# Fitting a minibinder to the strand edge of a JmjC domain

An exposed β-strand edge poses a mixed chemical problem: its backbone needs hydrogen-bond partners, nearby nonpolar side chains favor burial, and flanking charges need water or a complementary group. The target here, a JmjC domain-containing protein from Cyanobacteriota, presented such a site to an 88-residue minibinder. All structures were computed, so every effect on binding is a prediction rather than a measurement.

Target sequence: MGPGGHTTCLHYDPVDSLLIQLQGSKKVVLFSPQELNNLYPFPVSVHLKHGLKLRASYSQVYPDRPDFSEFPKLKQALQQRYDLTLQAGEVLYIPAGWWHEVTTLGDEVVCSINRFWHPHPLTSAAWSWNKWRVHLGSALALPKILWEGMSNPKTWQSLMRRI

Starting binder: DDDAASAVVVISPDPDGPRYFAPPADDDDEDRLDRLVDGLRDVGEALGIDAMSVERLSDNSAELSFKDSGVSYVFHNNDGKLTVEARQ

Co-folded model of the target and the binder:
């Protein structure tokens, strides 16, 4: 990735994660899983066209460049946002389902490690709509992934790594 | 409230560093402390044992310590809710 100023798309993960900041700083914007409908996630059908390149767990909005004419409920989500700056040596725990957007800061080299843990399989979160949207999206992406593999043999090895 | 449940936690070796403890969503997770302890032990191994260490205090509590700064955190599992007490 490039120098500071790089921003990940606002998204959530179906598993817990630890973000370990080794060098440089990151800004993190977070929203509760309860803000799902206020953050305008891509529909699960996006996976049919885009496979895993665009995901139902991604938000269509940019919290720091809001478009309230297109996304009016974003106003409600922004009243409940959390902002933090993660400094070198710090660790951030993000539970499954929490929305986050990460921006690298400054001109210095930024280095982080992200560790994911499997959620408890029988937790209440296993049945949440947010988590099931990820599973449905993965299933809907499969025909597109297989078509790309069948059409280009060189991509087959790349597809196997994703599994 | 020192016993307030937390969903998102920032762990900092800096005694003046931020301590974000965003309130939990409507989910309980009885195994969250166990997963967090396992993850933090992996981080400690990656950074070196003397830099950051995790000690299990009970089935429902653990202490994370930074050797160089003396900063520590005590994590508690209260019926599936994580609470965090920061110390110097």
């Amino acid at each position: 990735m490039g120098p500071g100023g790089h921003t990940t798309c606002l998204h959530y993960d179906p598993v817990d994660s630890l973000l370990i900041q080794l060098q440089g700083s990151k800004k993190v914007v977070l929203f509760s899983p309860q803000e799902l409908n206020n953050l305008y996630p891509f529909p699960v059908s996006v996976h049919l066209k885009h496979g895993l390149k665009l995901r139902a767990s991604y938000s269509q909005v940019y919290p720091d460049r809001p478009d309230f004419s297109e996304f009016p409920k974003l106003k409600q989500a922004l009243q409940q946002r959390y902002d933090l700056t993660l400094q070198a040596g710090e660790v951030l725990y993000i539970p499954a389902g929490w929305w986050h957007e990460v921006t690298t800061l400054g001109d210095e080299v930024v280095c982080s490690i992200n560790r994911f843990w499997h959620p408890h399989p029988l937790t209440s979160a296993a049945w949440s709509w947010n988590k099931w949207r990820v599973h449905l999206g993965s299933a809907l992406a499969l025909p597109k992934i297989l078509w790309e593999g069948m059409s280009n043999p060189k991509t087959w090895q790349s597809l196997m790594r994703r599994i | 409230d020192d016993d307030a449940a937390s969903a998102v936690v920032v762990i900092s070796p800096d005694p003046d560093g931020p301590r974000y403890f965003a309130p939990p969503a409507d989910d309980d997770d009885e195994d969250r402390l166990d997963r967090l302890v396992d993850g933090l032990r992996d981080v400690g191994e990656a950074l070196g044992i003397d830099a950051m260490s995790v000690e299990r205090l009970s089935d429902n509590s653990a202490e994370l310590s930074f050797k160089d700064s003396g900063v520590s955190y005590v994590f508690h599992n209260n019926d599936g809710k994580l609470t965090v007490e920061a110390r110097q």

Initially, binder Val9 and Ile11, in strand 1, made backbone hydrogen bonds with target Tyr93 and Val91. The binder's strand 2 lay against target Tyr82, Leu84 and Trp98, while its helix 1 ran from target His120 to Ile20. Each mutant was compared with its parent, the best design up to that point.

## 1. P13A

Predicted binding strength for P13A was lower than for the parent. Binder Pro13, in the loop after strand 1, had rested against target Gly89 and Glu90, whereas alanine made no steady contact. The proline ring may have supplied both packing surface and loop rigidity.

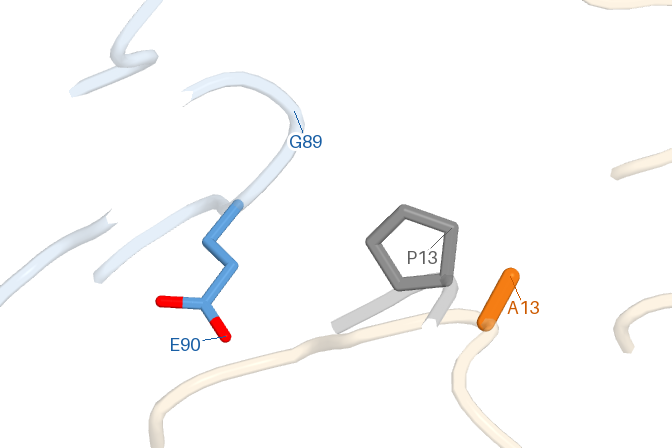
P13A beside target Gly89 and Glu90, with the old side chain gray, the new one orange and target residues blue. Here and below, any dashes link polar atoms that lie close in one sampled model; some don't hold up in repeat predictions, and the text doesn't count them.

## 2. P13N+D26L

The complex bearing P13N+D26L was predicted to be far looser than the parent's. Both binder loop residues had engaged the target, Pro13 at Gly89 and Glu90, and Asp26 through a hydrogen bond to Gln34 that a leucine side chain cannot make. The mutant could not be placed reliably, and the two effects could not be separated.

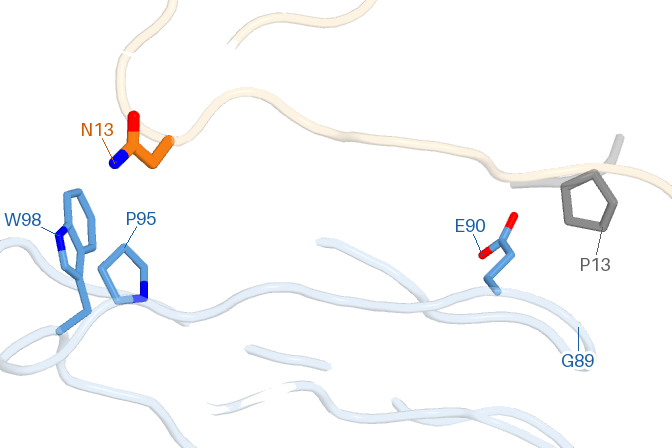
P13N, overlaid on the parent's pose, with target Gly89, Glu90, Pro95 and Trp98.

## 3. D27P

Predicted affinity for D27P fell sharply. Binder Asp27, in the loop before helix 1, had only grazed target Ser124, yet the mutant had no dependable binding geometry. Contacts did not explain this, although proline may have restricted the loop's backbone unfavorably.

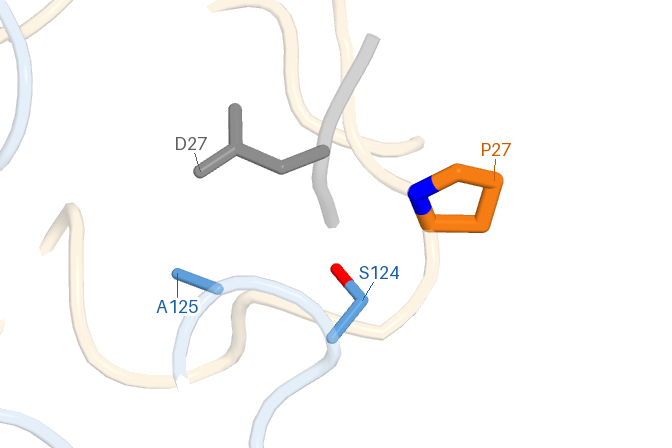
D27P, overlaid on the parent's pose, with target Ser124 and Ala125.

## 4. R35S

The R35S mutant was a stronger predicted binder than the parent and replaced it. In helix 1, binder Arg35 had formed a salt bridge with target Asp16 and touched Pro119. Serine instead packed against target Trp117 and hydrogen-bonded to it, while binder Arg32 gained contact with target Pro95. A short side chain probably let the helix settle against the tryptophan.

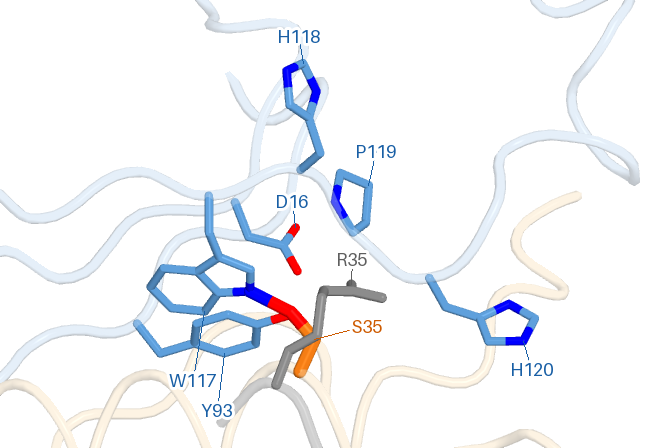
R35S with target Asp16, Trp117 and Pro119.

## 5. A7I+D42E

A7I+D42E weakened predicted binding. In strand 1, binder Ala7 had packed against target Trp98, but isoleucine only brushed target Tyr93 and Pro95. In helix 1, binder Asp42 had no steady contact in this parent, and glutamate formed a salt bridge with target Arg115. Lost packing, including that of binder Tyr20 and Ala22 on target Tyr82, may have outweighed this gain.

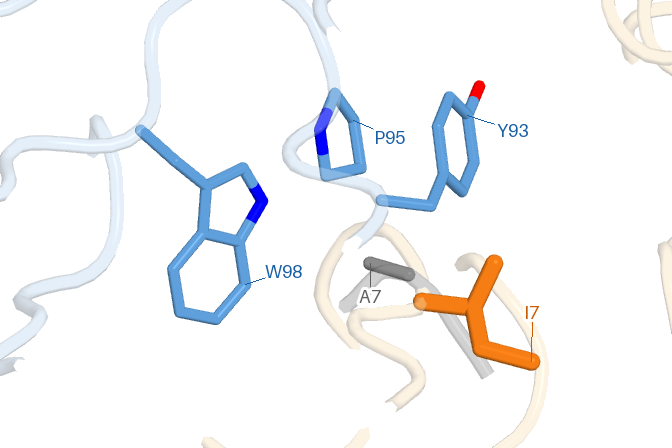
A7I with target Tyr93, Pro95 and Trp98.

## 6. V9L

With V9L in place, the binder was predicted to underperform the parent. Leucine kept valine's backbone hydrogen bond and packing with target Tyr93, but the binder shifted. Its Pro13 left target Gly89, and its Asp29 approached the like-charged target Asp16. The larger strand side chain may have forced this displacement.

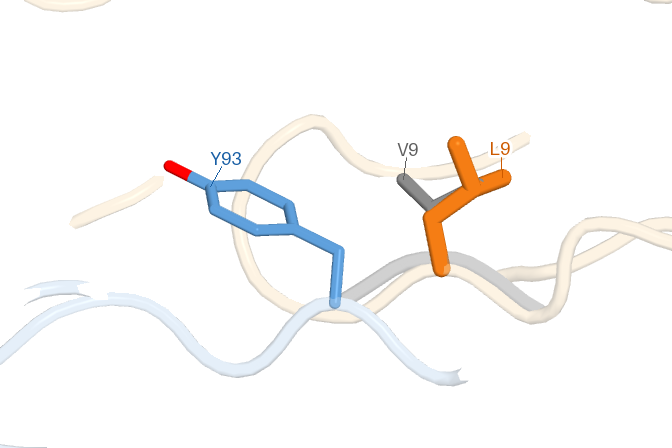
V9L with target Tyr93.

## 7. G39A+D42E

Computed binding strength for G39A+D42E was higher than for the parent, and both helix substitutions were carried forward. Binder Gly39 had scarcely reached target Leu18 and Trp117, whereas alanine packed against Trp117, as binder Leu36 now also did. Binder Glu42 again bridged to target Arg115. Alanine adds a methyl group and favors helices, and glutamate reaches farther than aspartate, so either could have helped.

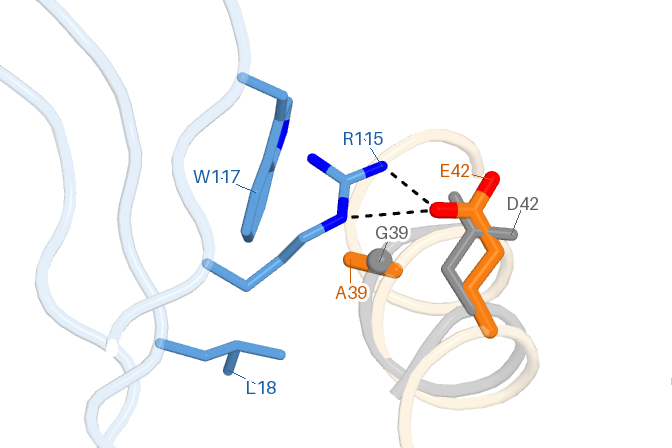
G39A+D42E with target Leu18, Arg115 and Trp117.

## 8. V9I+I11T

The modelled complex bearing V9I+I11T was likely looser than the parent's. The binder adopted a different pose, losing the backbone bonds from these positions to target Tyr93 and Val91. Its Ile9 had no stable partner, and its Thr11 lay against target Tyr82. Disrupted strand pairing was a plausible cause, attributable to neither substitution alone.

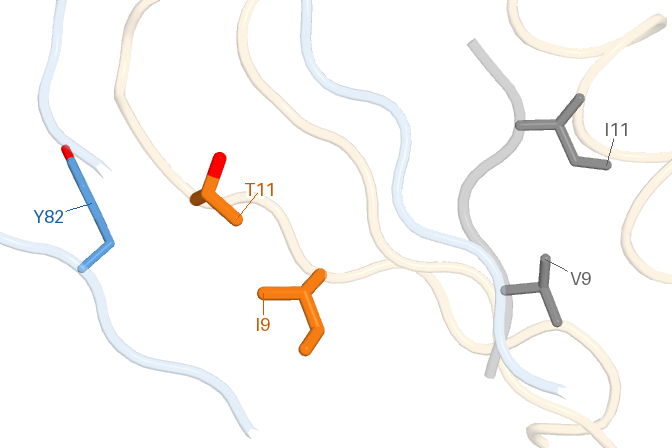
V9I+I11T with target Tyr82, the parent overlaid on the new pose.

## 9. S35H

Predicted affinity for S35H went down. Histidine still packed against target Trp117 but lacked serine's hydrogen bond to it. Binder Asp26 also lost target Gln34, and binder Asp29 neared target Asp16. The bulkier ring probably disturbed the seating of the helix, despite a new salt bridge from binder Arg32 to that same target aspartate.

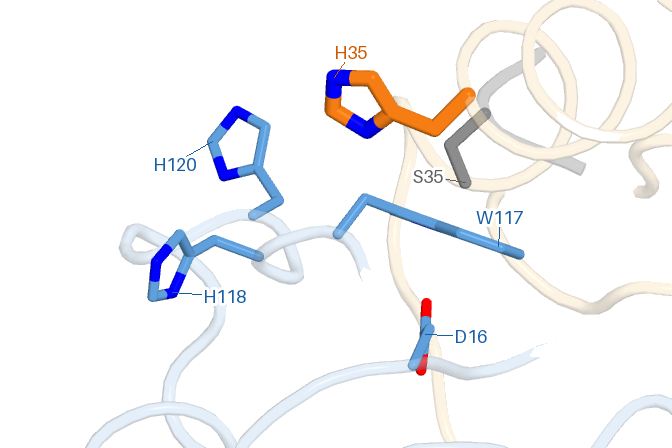
S35H with target Asp16, Trp117, His118 and His120.

## 10. L36K

The L36K mutant was a far weaker predicted binder than the parent. Binder Leu36, in helix 1, had packed against target Tyr93 and Trp117. Lysine held no steady contact, and the binder shifted, losing packing on target Tyr82 and Trp98. A charged side chain apparently suited this aromatic patch poorly.

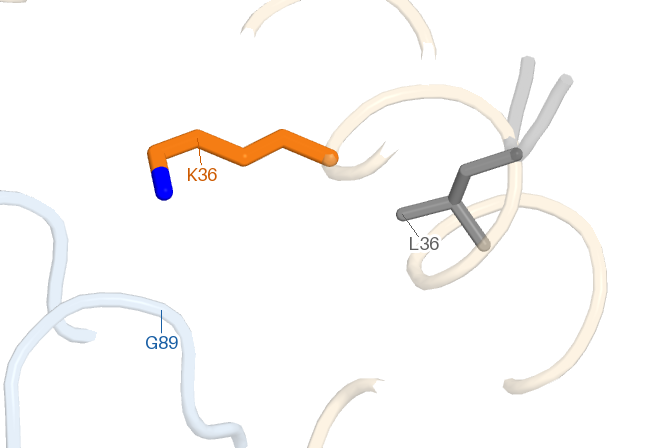
L36K with target Gly89, the parent overlaid on the new pose.

## 11. S35R

The reversion S35R weakened predicted binding. Arginine packed against target Trp117 and His120 and bonded to the backbone of His118, but serine's hydrogen bond to Trp117 disappeared. As with histidine, binder Asp29 approached target Asp16 and binder Val43 left target Arg115, again suggesting that bulk here was costly elsewhere.

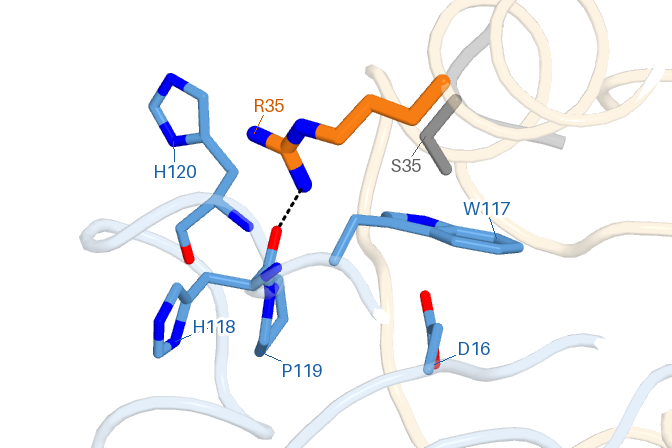
S35R with target Trp117, His118 and His120.

## 12. V10K+P23A

With V10K+P23A in place, the binder was predicted to outbind the parent, and both substitutions were kept. Binder Val10 had touched target Leu84; lysine lay along target Leu86 and Glu90 and hydrogen-bonded to the Thr85 backbone, a role suited to its long chain and polar tip. In strand 2, binder Ala23 contacted target Trp98, whereas proline had contacted Tyr82. Binder Phe21 gained packing on target Tyr82 and Leu84 as binder Tyr20 and Ala22 lost contacts. Neither substitution was tested alone.

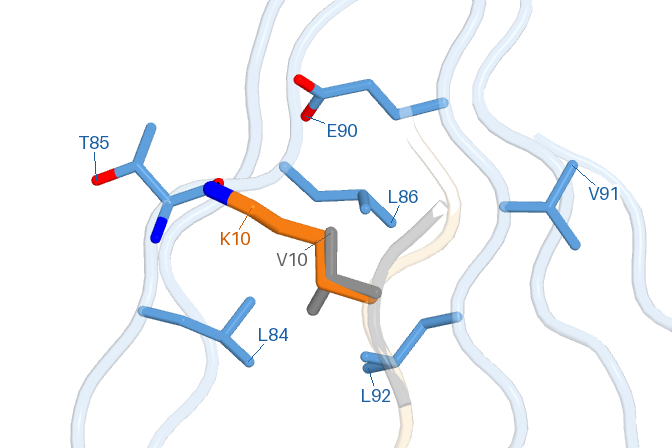
V10K with target Leu84, Thr85, Leu86 and Glu90.

## 13. P24A+L36T

Predicted binding strength for P24A+L36T was far lower than for the parent. Binder loop residue Pro24 had packed against target Gln34, and binder Leu36 against target Tyr93 and Trp117. Both replacements only skimmed those partners. Threonine was probably too short and polar for the aromatic patch, although the loop change may have contributed.

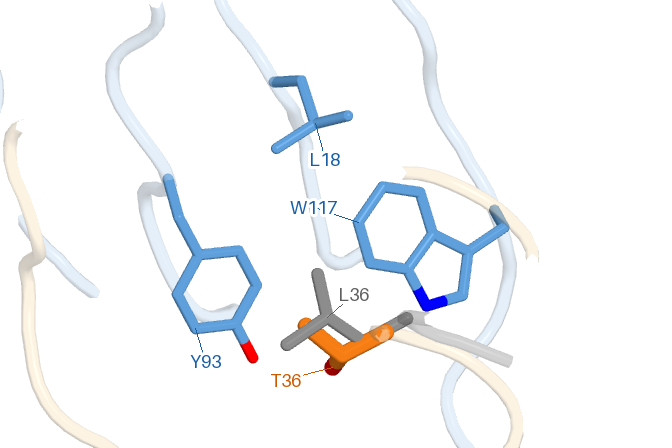
L36T with target Leu18, Tyr93 and Trp117.

## 14. K10N

The complex bearing K10N was expected to be looser than the parent's. Asparagine lost lysine's hydrogen bond to target Thr85 and made only glancing contact with target Leu86 and Glu90. Reach therefore seemed to matter at this strand position, beyond polarity alone.

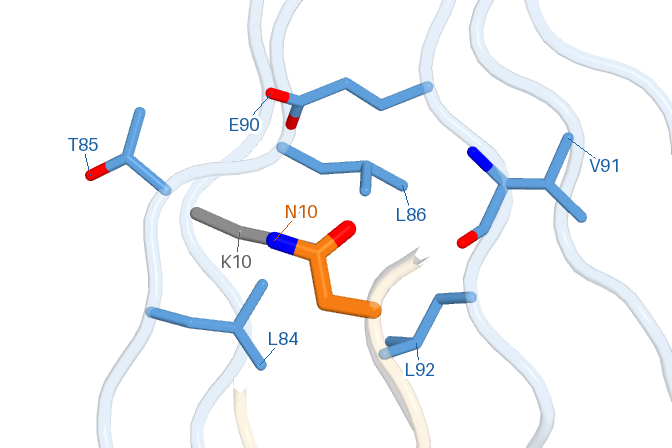
K10N with target Thr85, Leu86 and Glu90.

## 15. V9I+D31E

Predicted affinity for V9I+D31E declined. Binder Ile9 preserved the backbone bond and packing with target Tyr93, and binder Glu31, in helix 1, touched target His120 as aspartate had. Binder Val8 lost target Leu92, while binder Ser35 regained a hydrogen bond to target Trp117. These small changes did not clearly explain the result.

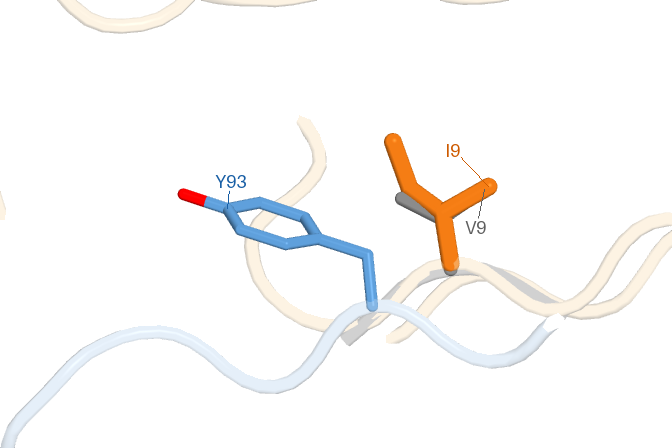
V9I with target Tyr93.

## 16. D31Q+L36Y

The D31Q+L36Y mutant was predicted to be a far weaker binder than the parent. No reliable pose emerged to show what replaced the packing of binder Asp31 on target His120, or of binder Leu36 on target Tyr93 and Trp117. Tyrosine may have been too bulky, but its effect was not isolated.

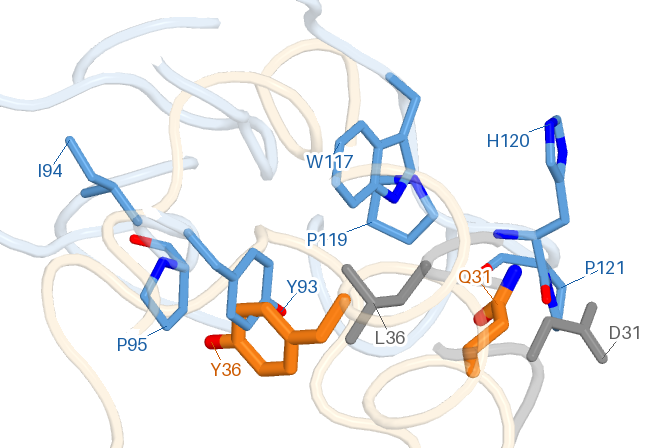
D31Q+L36Y, overlaid on the parent's pose, with target Tyr93, Trp117 and His120.

## 17. F21D+L36W

F21D+L36W greatly weakened predicted binding. Binder Phe21 had covered target Leu30, Tyr82, Asp83 and Leu84, a largely nonpolar surface ill suited to a carboxylate. Tryptophan may also have crowded target Tyr93 and Trp117, where leucine had fitted. The mutant's placement was uncertain, and either substitution could have been responsible.

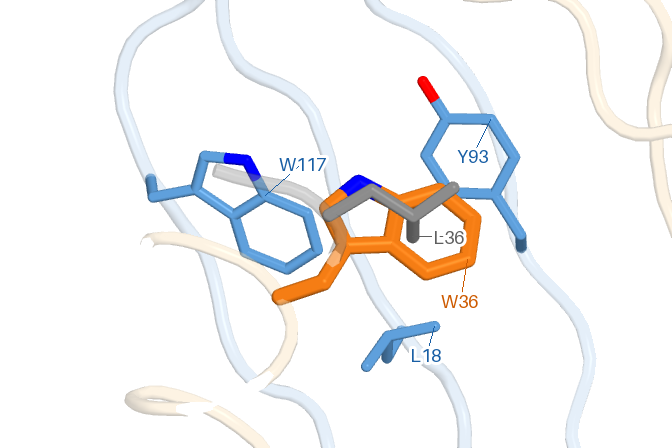
L36W with target Leu18, Tyr93 and Trp117.

## 18. L36A

With L36A in place, the binder was predicted to fall far short of the parent. Alanine removed most of the side chain that had packed against target Tyr93 and Trp117, and no convincing pose remained. This single substitution suggested that leucine's nonpolar volume anchored the helix.

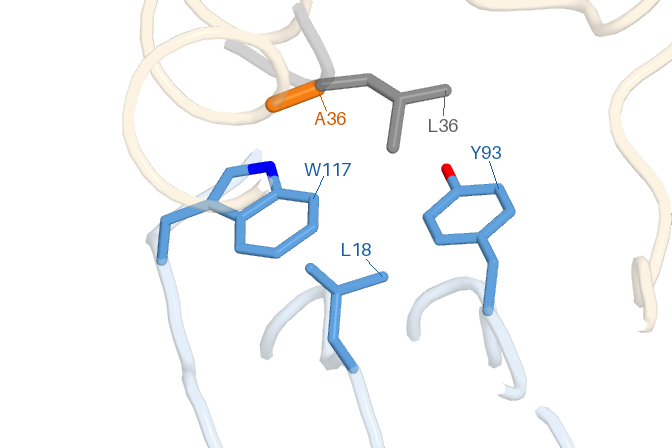
L36A with target Leu18, Tyr93 and Trp117.

## The final design and the target's preferences

The best design was mutant 12, which carried V10K+P23A+R35S+G39A+D42E. It was predicted to bind far better than the starting design, and its interface was modelled with confidence.

Final binder: DDDAASAVVKISPDPDGPRYFAAPADDDDEDRLDSLVDALREVGEALGIDAMSVERLSDNSAELSFKDSGVSYVFHNNDGKLTVEARQ

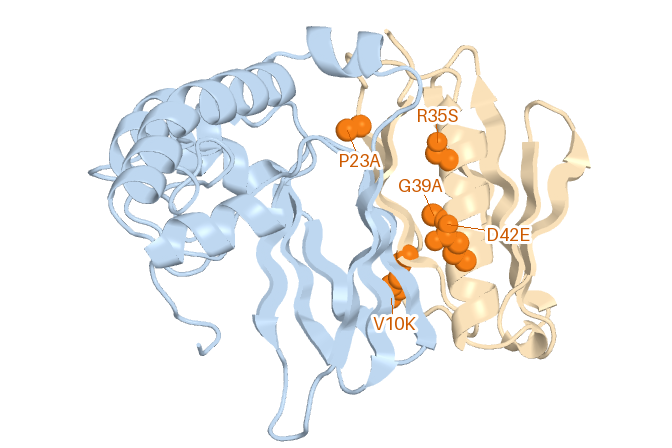
The final complex, with the target pale blue, the binder pale orange and side chains that differ from the start as orange spheres.

The predictions favored a paired strand supported by a closely seated helix. On the strand, binder Val9 and Ile11 held the backbone of target Tyr93 and Val91, and the long side chain of binder Lys10 reached target Thr85. Alongside, binder Val8, Phe21 and Ala23 covered the nonpolar surface around target Leu30, Tyr82 and Trp98.

On the helix, the clearest preference was for the medium-sized, nonpolar Leu36 against target Tyr93 and Trp117. Small residues were favored at binder positions 35 and 39, and binder Glu42 paired with target Arg115. Of the retained substitutions, only R35S was introduced alone; the others were favored as pairs.

The predictions argued against charging or shrinking binder position 36, enlarging positions 9 or 35, removing Pro13, or placing proline at position 27. Aromatic residues at binder position 36 also fared very poorly, though only in double mutants. Several weaker designs brought binder Asp29 near target Asp16, suggesting that a new contact was worth little if it unsettled the rest of the interface.